The target is a bacterial cupin.

Target sequence: MLLPIDNAMLDRTVAQAEVSPRRRMIHRYHEHPDPVQRMLNAIEPDSYIMPHKHEDPDKVEVFLALRGRALVASFTEKGDVLDCVEISPNGPNYGAEIQPRTWHAVLSLEPGTVLYEVLEGPYIETTHKTFAESFAPPAHEHAAGLAWMREKLAAYL

Starting minibinder sequence: QPVRKFSKEQLVEIREFIKREMKEQGLPDTQAGMEEYFERNRDRLKAEGILNDGEMLVLLAIFF

Folding the sequences together gives this model.
Amino acid sequence: MLLPIDNAMLDRTVAQAEVSPRRRMIHRYHEHPDPVQRMLNAIEPDSYIMPHKHEDPDKVEVFLALRGRALVASFTEKGDVLDCVEISPNGPNYGAEIQPRTWHAVLSLEPGTVLYEVLEGPYIETTHKTFAESFAPPAHEHAAGLAWMREKLAAYL
Amino acid sequence: QPVRKFSKEQLVEIREFIKREMKEQGLPDTQAGMEEYFERNRDRLKAEGILNDGEMLVLLAIFF
């Protein structure tokens, strides 16, 4: 049986992101025990995603842009920008591959941005993310975090 | 109010508590369901000292 990834689901996920306290929303296609996590990630431009990495277990992650535009950035251990790419469904970069143990974050550049995210599974709530507490504003400090992220990525805006 | 740094054991306990209450309130096990749960129960969770506003946001970042 095929389950299409369609505009109705993207629209619904964007609508939920627009009213979310975090200004972003996931829609899971996977169950937590599944060996491959697959989800939509609707991200508004005013959503702060705290830099994080996937380690212990190490996990490969992929983002593909389905709508809008976003920056995918990686950071050094000191919080300097290491790599940054803009992704969009129109290219030239359609997505990003993220190796395990890479400090990374996403910044949406356009209202209604939707990424398709693939991450190795299974999902384990207690080990899913390691947050960049040493250099980034905490996840609940949305305004400070967004200002910090935009300053770090200013060369790419 | 300070935002706690949850241990792994504390995360397991609070996750199971939230999941149980969400199920009792007919809320789906999704990000949208947990956000609705926090909206409905915010005052009680704060008054009982279970979670503050910052902690609710941190838990959303951890779980979703």

Every structure and outcome described here is a computational prediction, and none comes from a binding experiment.

## Mutant 1: Phe64→Leu

The starting design serves as the first running best. Its last residue, Phe64, sits just beyond helix 3 and rests against the target's Ile26. Leucine keeps this position hydrophobic but removes the ring.

The modelled interaction gets much weaker, and the mutation is dropped. The binder no longer has a reliable predicted placement, so there are no new contacts to inspect. Hydrophobicity alone seems insufficient here, and the size or flat shape of the ring may matter.

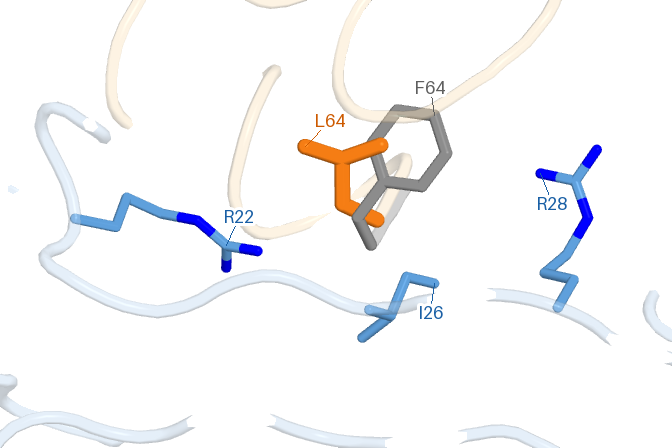
Phe64→Leu is overlaid on the earlier pose near target Arg22, Ile26 and Arg28, with the old side chain gray, the new one orange and target residues blue. These views use one predicted model apiece and draw its polar contacts as dashes; the text follows the consensus of the predictions, so the two can differ.

## Mutant 2: Phe63→His

Next door, in helix 3, the binder's Phe63 lies against target Glu125 and hydrogen-bonds through its backbone to target Tyr123. Histidine offers a smaller, more polar ring.

This mutation is expected to reduce affinity sharply, and Phe63 stays. No convincing complex emerges. Histidine has the same backbone groups for hydrogen bonding, so the loss probably comes from how the side chain fills the space.

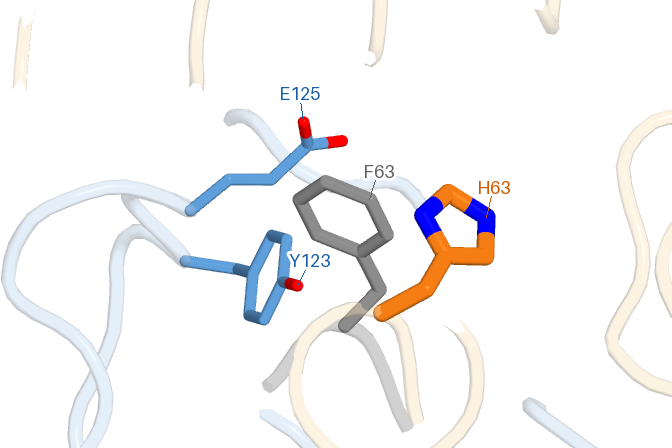
Phe63→His is overlaid on the earlier pose beside target Tyr123 and Glu125.

## Mutant 3: Phe63→Leu

Leucine now replaces the same binder ring beside target Tyr123 and Glu125, keeping the nonpolar character without the aromaticity.

The modelled interaction becomes far weaker, with no dependable pose, and the running best is unchanged. Since neither a polar ring nor this aliphatic side chain substitutes well, the position may need both the shape and the nonpolar surface of phenylalanine.

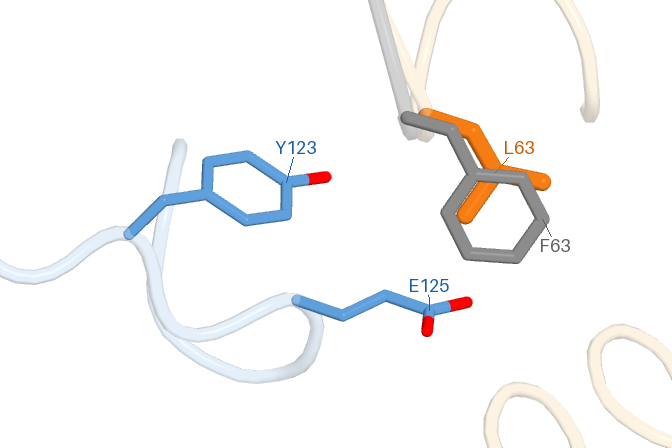
Phe63→Leu is shown with target Tyr123 and Glu125.

## Mutant 4: Arg15→Lys

Arg15, in the binder's helix 1, packs against target Glu125 and forms a salt bridge with it. Lysine retains the positive charge on a smaller head group.

Predicted affinity is essentially unchanged, and the running best keeps arginine. Lys15 only grazes target Tyr123 and Glu125, and the salt bridge is gone. That ion pair therefore appears to contribute little, as is common when water competes for both charges.

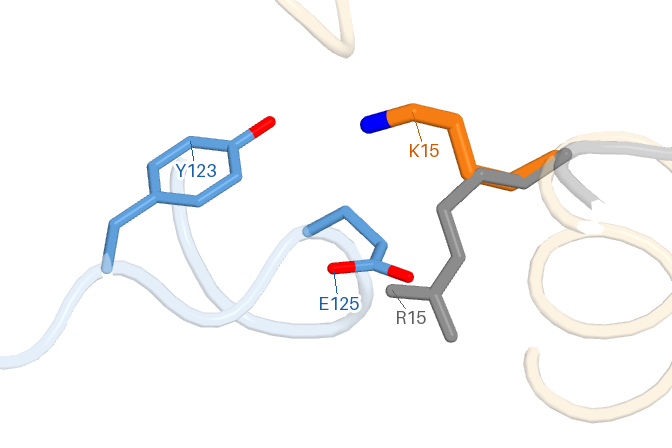
Arg15→Lys is shown with target Tyr123 and Glu125.

## Mutant 5: Val12→Lys + Lys19→Asp + Ile62→Thr

In the binder's helix 1, Val12 and Lys19 make only glancing contact with target Thr126 and Glu125, respectively. Ile62, in helix 3, packs against target Phe131.

The modelled interaction gets stronger, and this mutant becomes the running best, with all three mutations carried forward. Lys12 still just brushes Thr126, Asp19 has no persistent target contact, and Thr62 lightly touches target Glu125, His128 and Phe131. The binder's Arg15 trades its salt bridge for a hydrogen bond to target Tyr123. These contacts do not clearly explain the gain, and no single mutation can take the credit.

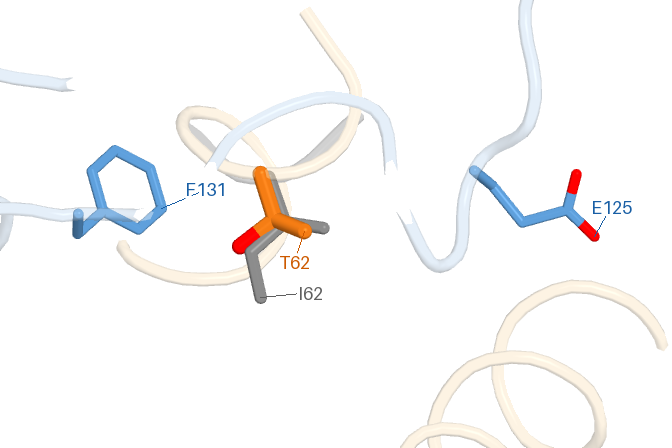
Ile62→Thr is shown with target Glu125 and Phe131.

## Mutant 6: Phe64→Leu

The terminal leucine substitution returns, now in the updated running best, where the binder's Phe64 still leans on target Ile26.

A large drop in affinity is again predicted, and the mutation is discarded. The binder finds no trustworthy placement. The same result in two backgrounds supports the idea that leucine cannot reproduce the fit of this ring.

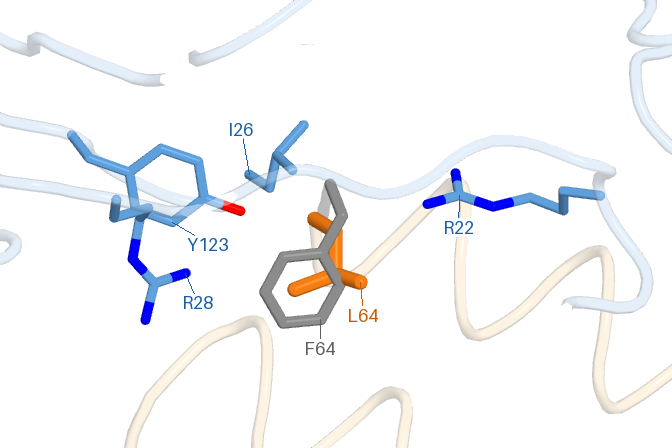
Phe64→Leu is shown with target Arg22, Ile26, Arg28 and Tyr123.

## Mutant 7: Glu35→Tyr + Leu57→His + Phe64→Tyr

The binder's Glu35, in helix 2, hydrogen-bonds to target Ser20 and packs against Ser20 and Pro21. Leu57, in helix 3, contacts target His140 and His142, while Phe64 meets target Ile26. Each position receives a ring bearing a polar group.

Together they weaken the modelled interaction greatly, and none is kept. The pose is too uncertain to interpret. Added bulk at position 35 or added polarity at the other two could be responsible, but this mutant cannot separate them.

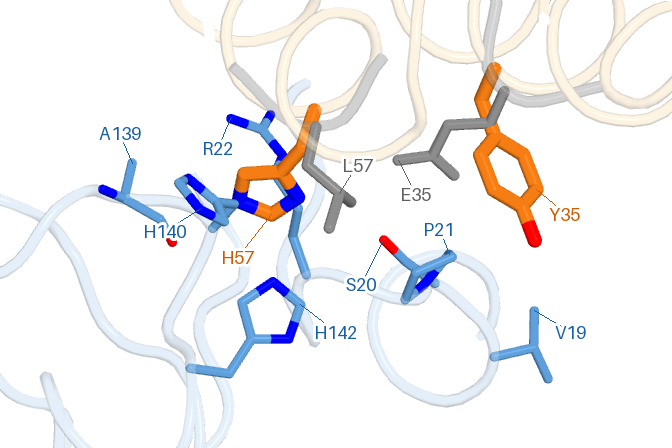
Leu57→His and Glu35→Tyr are shown with target Val19, Ser20, Pro21, Arg22, Ala139, His140 and His142.

## Mutant 8: Phe63→Glu

Glutamate replaces the binder ring that lies against target Glu125 and whose backbone bonds to target Tyr123.

Expected affinity falls steeply, so the running best stands. No well-defined complex is predicted. Placing a carboxylate beside Glu125 could cause repulsion, but uncharged replacements also fare badly, making loss of the ring's fit the likelier shared cause.

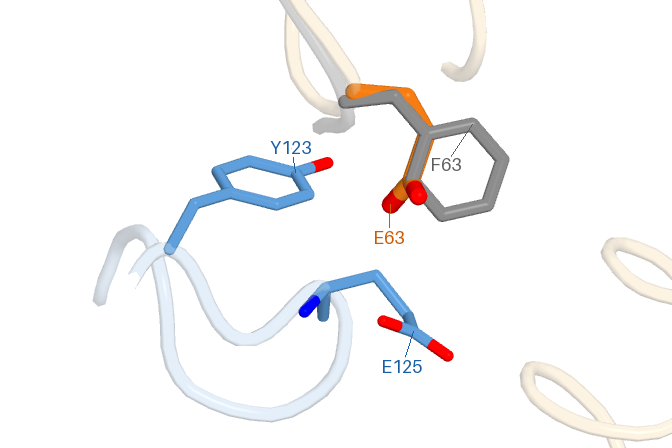
Phe63→Glu is overlaid on the earlier pose beside target Tyr123 and Glu125.

## Mutant 9: Gln31→Phe

Gln31, in the binder's helix 2, hydrogen-bonds to target Arg22 and to the backbone of target Arg24 and Ile26, and it packs against Met25. Phenylalanine is larger and nonpolar.

The modelled interaction gets much weaker, leaving no credible pose, and glutamine is retained. Target residues 24 to 26 lie in a strand whose backbone offers polar groups to the binder. A phenyl ring probably covers these groups without satisfying them, and it may also crowd the site.

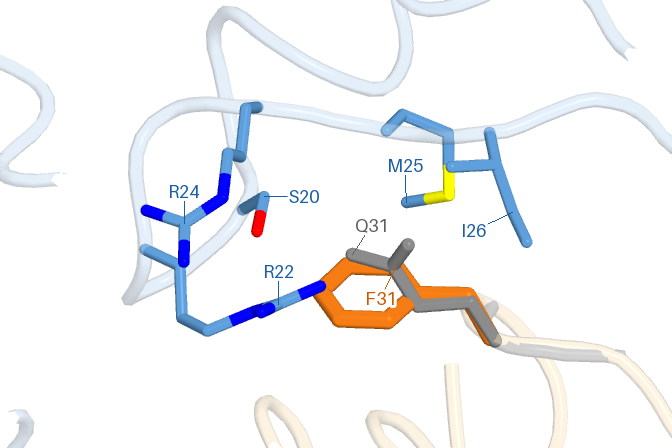
Gln31→Phe is overlaid on the earlier pose among target Ser20, Arg22, Arg24, Met25 and Ile26.

## Mutant 10: Leu11→Met + Glu35→Asp + Phe63→Trp

The binder's Leu11, in helix 1, rests on target Thr126. Glu35 reaches target Ser20 and Pro21, and Phe63 adjoins target Tyr123 and Glu125. Each substitution stays within a chemical family while altering shape or reach.

The combination is expected to reduce affinity substantially and is set aside. Its docking is unresolved. Given the sensitivity of position 63, the larger tryptophan is a plausible cause, although it is not tested alone.

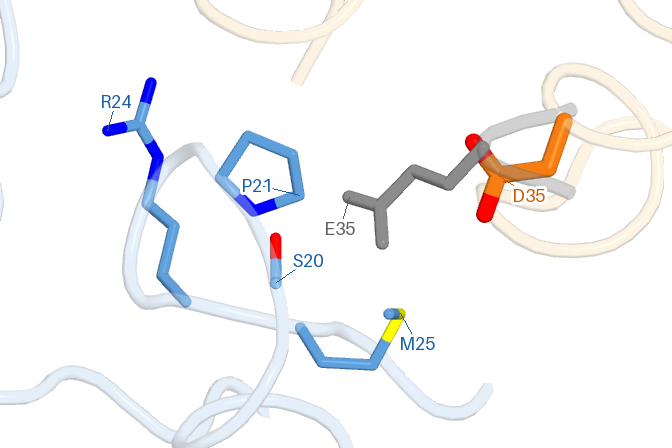
Glu35→Asp is shown with target Ser20, Pro21, Arg24 and Met25.

## Mutant 11: Lys8→Leu + Val58→Thr + Phe64→Gln

Lys8, in the binder's helix 1, contacts target Thr126. Val58, in helix 3, contacts target His140, and Phe64 sits on target Ile26.

Here the modelled interaction is far weaker, and the running best remains. Leu8 keeps the Thr126 contact, while Thr58 only skims His140. Gln64 packs against target Ile26, Met39 and Tyr123, hydrogen-bonds to Gln37 and His128, and uses its backbone to bond to Arg28, His32 and Tyr123.

Elsewhere, the binder's Gln31 adds contacts with target Ser20 and Arg22, and Arg15 reverts from target Tyr123 to its Glu125 salt bridge. The backbone hydrogen bonds from binder Ala61 to target Lys129 and from binder Phe63 to target Tyr123 disappear. The end of helix 3 may have shifted out of a better seat. A richer set of contacts need not mean higher predicted affinity.

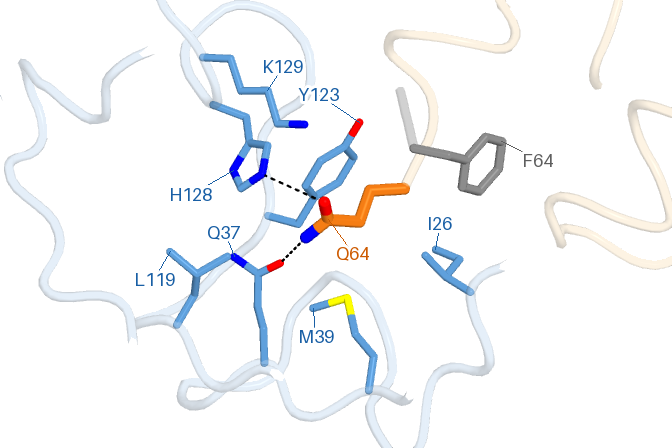
Phe64→Gln is shown with target Ile26, Gln37, Met39, Leu119, Tyr123, His128 and Lys129.

## Mutant 12: Leu11→Phe + Arg15→Gln + Leu57→Tyr

In the running best, Leu11 touches target Thr126, Arg15 bonds to target Tyr123 and lies along Glu125, and Leu57 meets target His140 and His142.

These mutations are expected to reduce affinity and are not carried forward. Both new rings reach further: Phe11 adds target Glu125, and Tyr57 adds target Arg22 and Ala139. Gln15 stays against Glu125 but loses the Tyr123 bond. The binder's Phe63 and Phe64 now engage target Arg28, while its Asp29 lets go of that residue.

The binder's Asp19 also ends up near target Glu125. Like charges meeting without the positive Arg15 nearby could explain part of the loss, though the mutations cannot be judged separately.

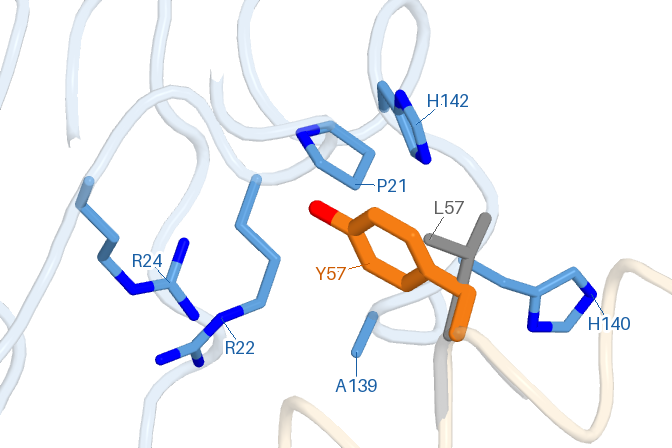
Leu57→Tyr is shown with target Pro21, Arg22, Arg24, Ala139, His140 and His142.

## Mutant 13: Phe63→Ile

Isoleucine, nonpolar and branched close to the backbone, replaces the binder ring next to target Tyr123 and Glu125.

The modelled interaction gets weaker, though less severely than with the other substitutions here, and Phe63 is kept. Ile63 preserves both the backbone bond to Tyr123 and the packing against Glu125. The binder's Arg15 switches from Tyr123 to a salt bridge with Glu125. Phenylalanine probably fills the space better, but the contacts do not reveal why isoleucine is tolerated better than leucine.

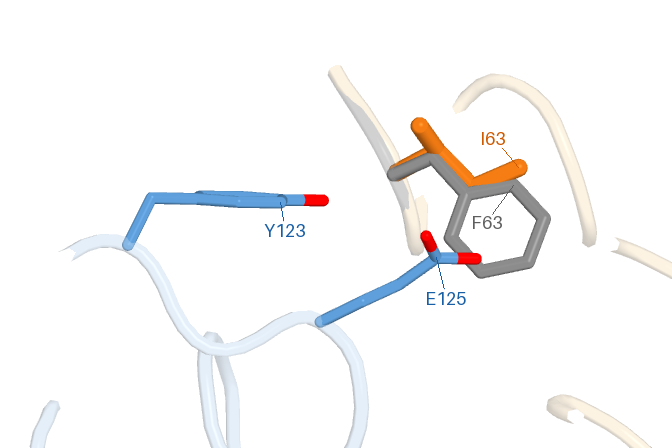
Phe63→Ile is shown with target Tyr123 and Glu125.

## Mutant 14: Thr62→Ala

The binder's Thr62, in helix 3, is in faint contact with target Glu125, His128 and Phe131. Alanine trims the side chain to a methyl group.

The modelled interaction holds about steady, and threonine stays in the running best. Ala62 still brushes His128 and Phe131. The threonine hydroxyl thus seems dispensable, and a small residue appears sufficient.

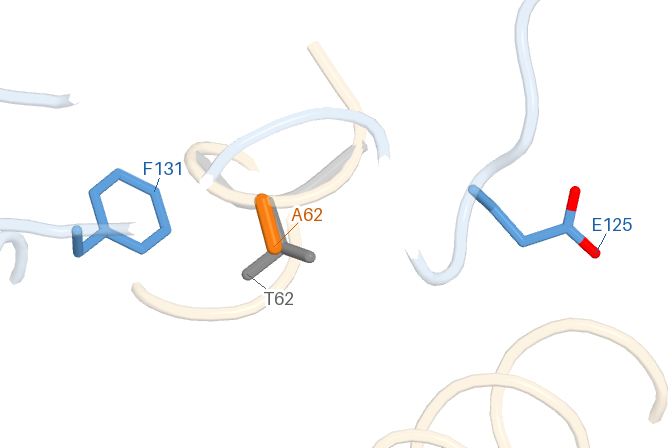
Thr62→Ala is shown with target Glu125 and Phe131.

## Mutant 15: Gln31→Asp + Ala32→Lys + Glu35→Asp

All three positions lie in the binder's helix 2. Gln31 bonds to target Arg22 and the backbone of Arg24 and Ile26, Gln31 and Ala32 both touch target Met25, and Glu35 engages target Ser20 and Pro21.

Little change in affinity is expected, so these mutations are not adopted. Asp31 forms a salt bridge with Arg22, packs against Met25 and Ile26, and keeps the bond to the Ile26 backbone. Lys32 spans target Gln16 and Met25, while the shorter Asp35 retains only Pro21. The binder's Lys8 gains target Thr127, and its Leu60 forms a backbone bond to Arg22.

Gains and losses may balance, with aspartate supplying the polar partner that phenylalanine could not at position 31. The binder's Phe64 also loses its packing on Ile26, which suggests that this contact is not the whole reason the ring matters.

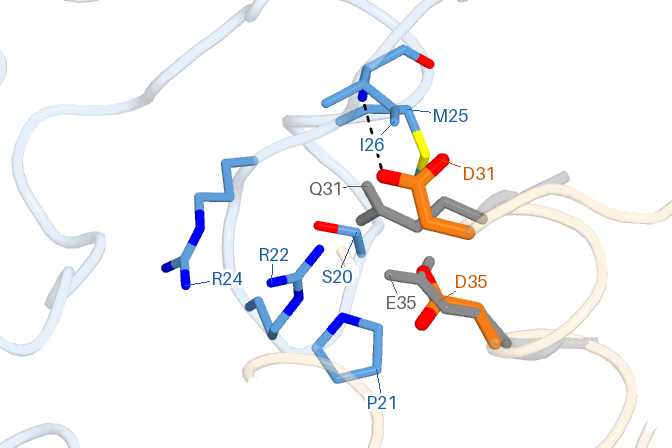
Gln31→Asp and Glu35→Asp are shown with target Ser20, Pro21, Arg22, Arg24, Met25 and Ile26.

## Mutant 16: Val3→Tyr + Glu35→Ile + Phe63→Trp

Val3, in the binder's opening loop, rests against target His140. Glu35 hydrogen-bonds to target Ser20, and Phe63 packs against target Glu125.

A major loss of affinity is predicted, and the running best is unaffected. The model cannot place this binder with confidence. Both mutants containing Trp63 fare this way, which is consistent with an oversized ring, but Tyr3 or the loss of polarity at position 35 could also contribute.

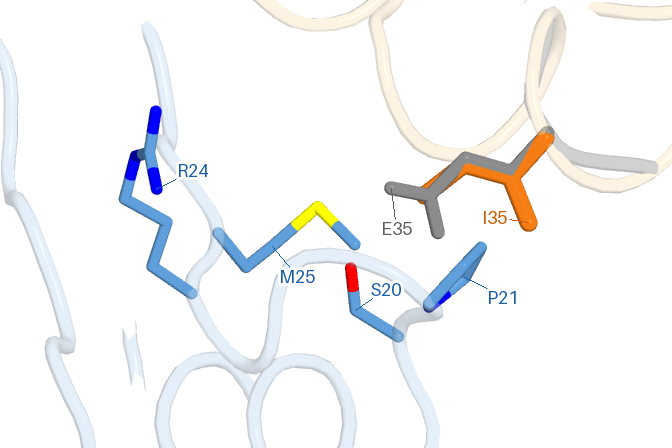
Glu35→Ile is overlaid on the earlier pose near target Ser20, Pro21, Arg24 and Met25.

## Mutant 17: Asp29→Met

Asp29 sits in the binder loop leading into helix 2 and hydrogen-bonds through its backbone to target Arg28. Methionine is longer and uncharged.

The modelled interaction weakens drastically, with no settled pose, and Asp29 stays. A backbone contact alone does not explain this. Aspartate often stabilizes turns and the starts of helices, so it may shape the loop that presents Gln31, and its charge may also complement Arg28.

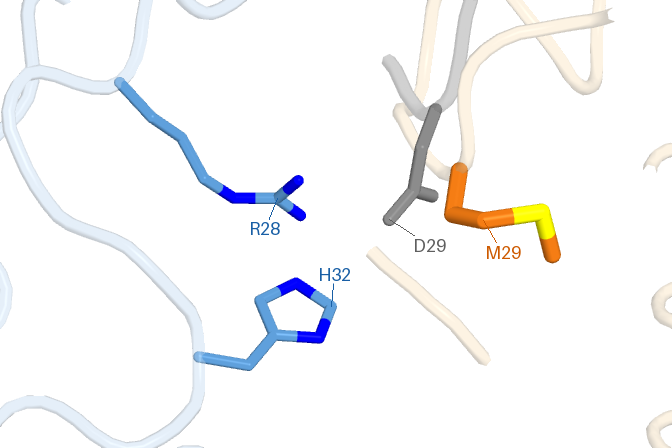
Asp29→Met is shown with target Arg28 and His32.

## Mutant 18: Ala61→Asp

Ala61, in the binder's helix 3, engages the target through a backbone hydrogen bond to Lys129. Aspartate adds a short, negatively charged side chain.

This mutation is expected to enhance affinity, and the mutant becomes the running best. Asp61 keeps the Lys129 bond, forms salt bridges with target Arg22 and Arg24, and packs against target Phe131 and Ala139. As the only mutation, it can take the credit. The likely reason is that it pairs with positive charges that alanine left unused, without disturbing the backbone.

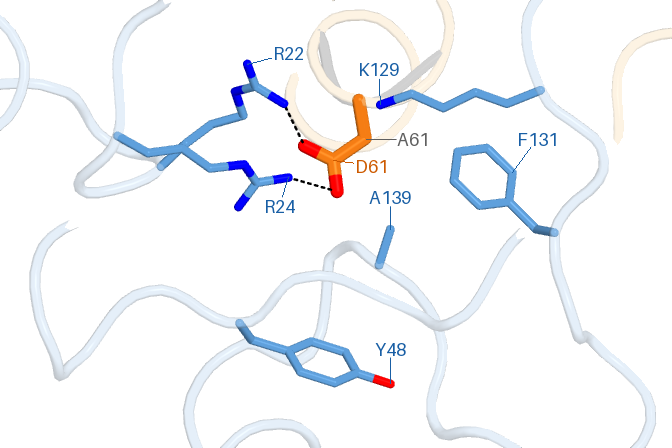
Ala61→Asp is shown with target Arg22, Arg24, Tyr48, Lys129, Phe131 and Ala139.

## The final design

Mutant 18 is the best design overall, carrying Val12→Lys + Lys19→Asp + Ala61→Asp + Ile62→Thr. Its modelled interaction is much stronger than that of the starting design, and its interface is predicted with confidence.

Final sequence: QPVRKFSKEQLKEIREFIDREMKEQGLPDTQAGMEEYFERNRDRLKAEGILNDGEMLVLLDTFF

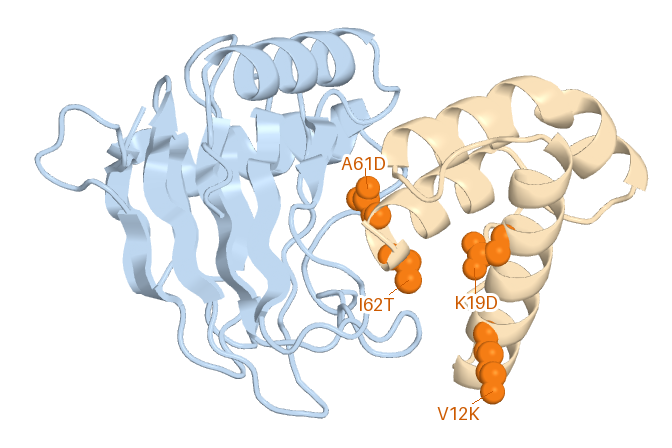
The whole final complex is shown with the target pale blue, the binder pale orange and side chains that differ from the start as orange spheres.

## What this target wants from a binder

The predictions favor a helix 3 that ends in a precise fit. Binder position 61 does best with aspartate facing target Arg22 and Arg24, and position 62 can be small. Phenylalanine is preferred at 63, beside target Tyr123 and Glu125, and at 64, near target Ile26. The best design also keeps backbone bonds from 61 to target Lys129 and from 63 to target Tyr123.

Around helix 2, the predictions favor Asp29 and a polar residue at 31 that can bond to target Arg22 and the nearby strand backbone. Glutamine serves, as does aspartate in the combination tested.

Other contacts are less directly tested. Nonpolar binder residues Val3, Leu57 and Val58 gather at target His140, Leu11 meets target Thr126, and Leu60 meets target Arg22. Binder Glu35 bonds to target Ser20, while Lys5 and Lys8 pair with target Glu133 and Asp56. At binder position 15, arginine and lysine perform similarly in the starting background.

The changes to avoid, by these predictions, are replacing either terminal phenylalanine, even with another hydrophobic residue, and putting a nonpolar side chain at 29 or 31. Added contacts look most useful when they complement the target's charges and leave the existing pose intact.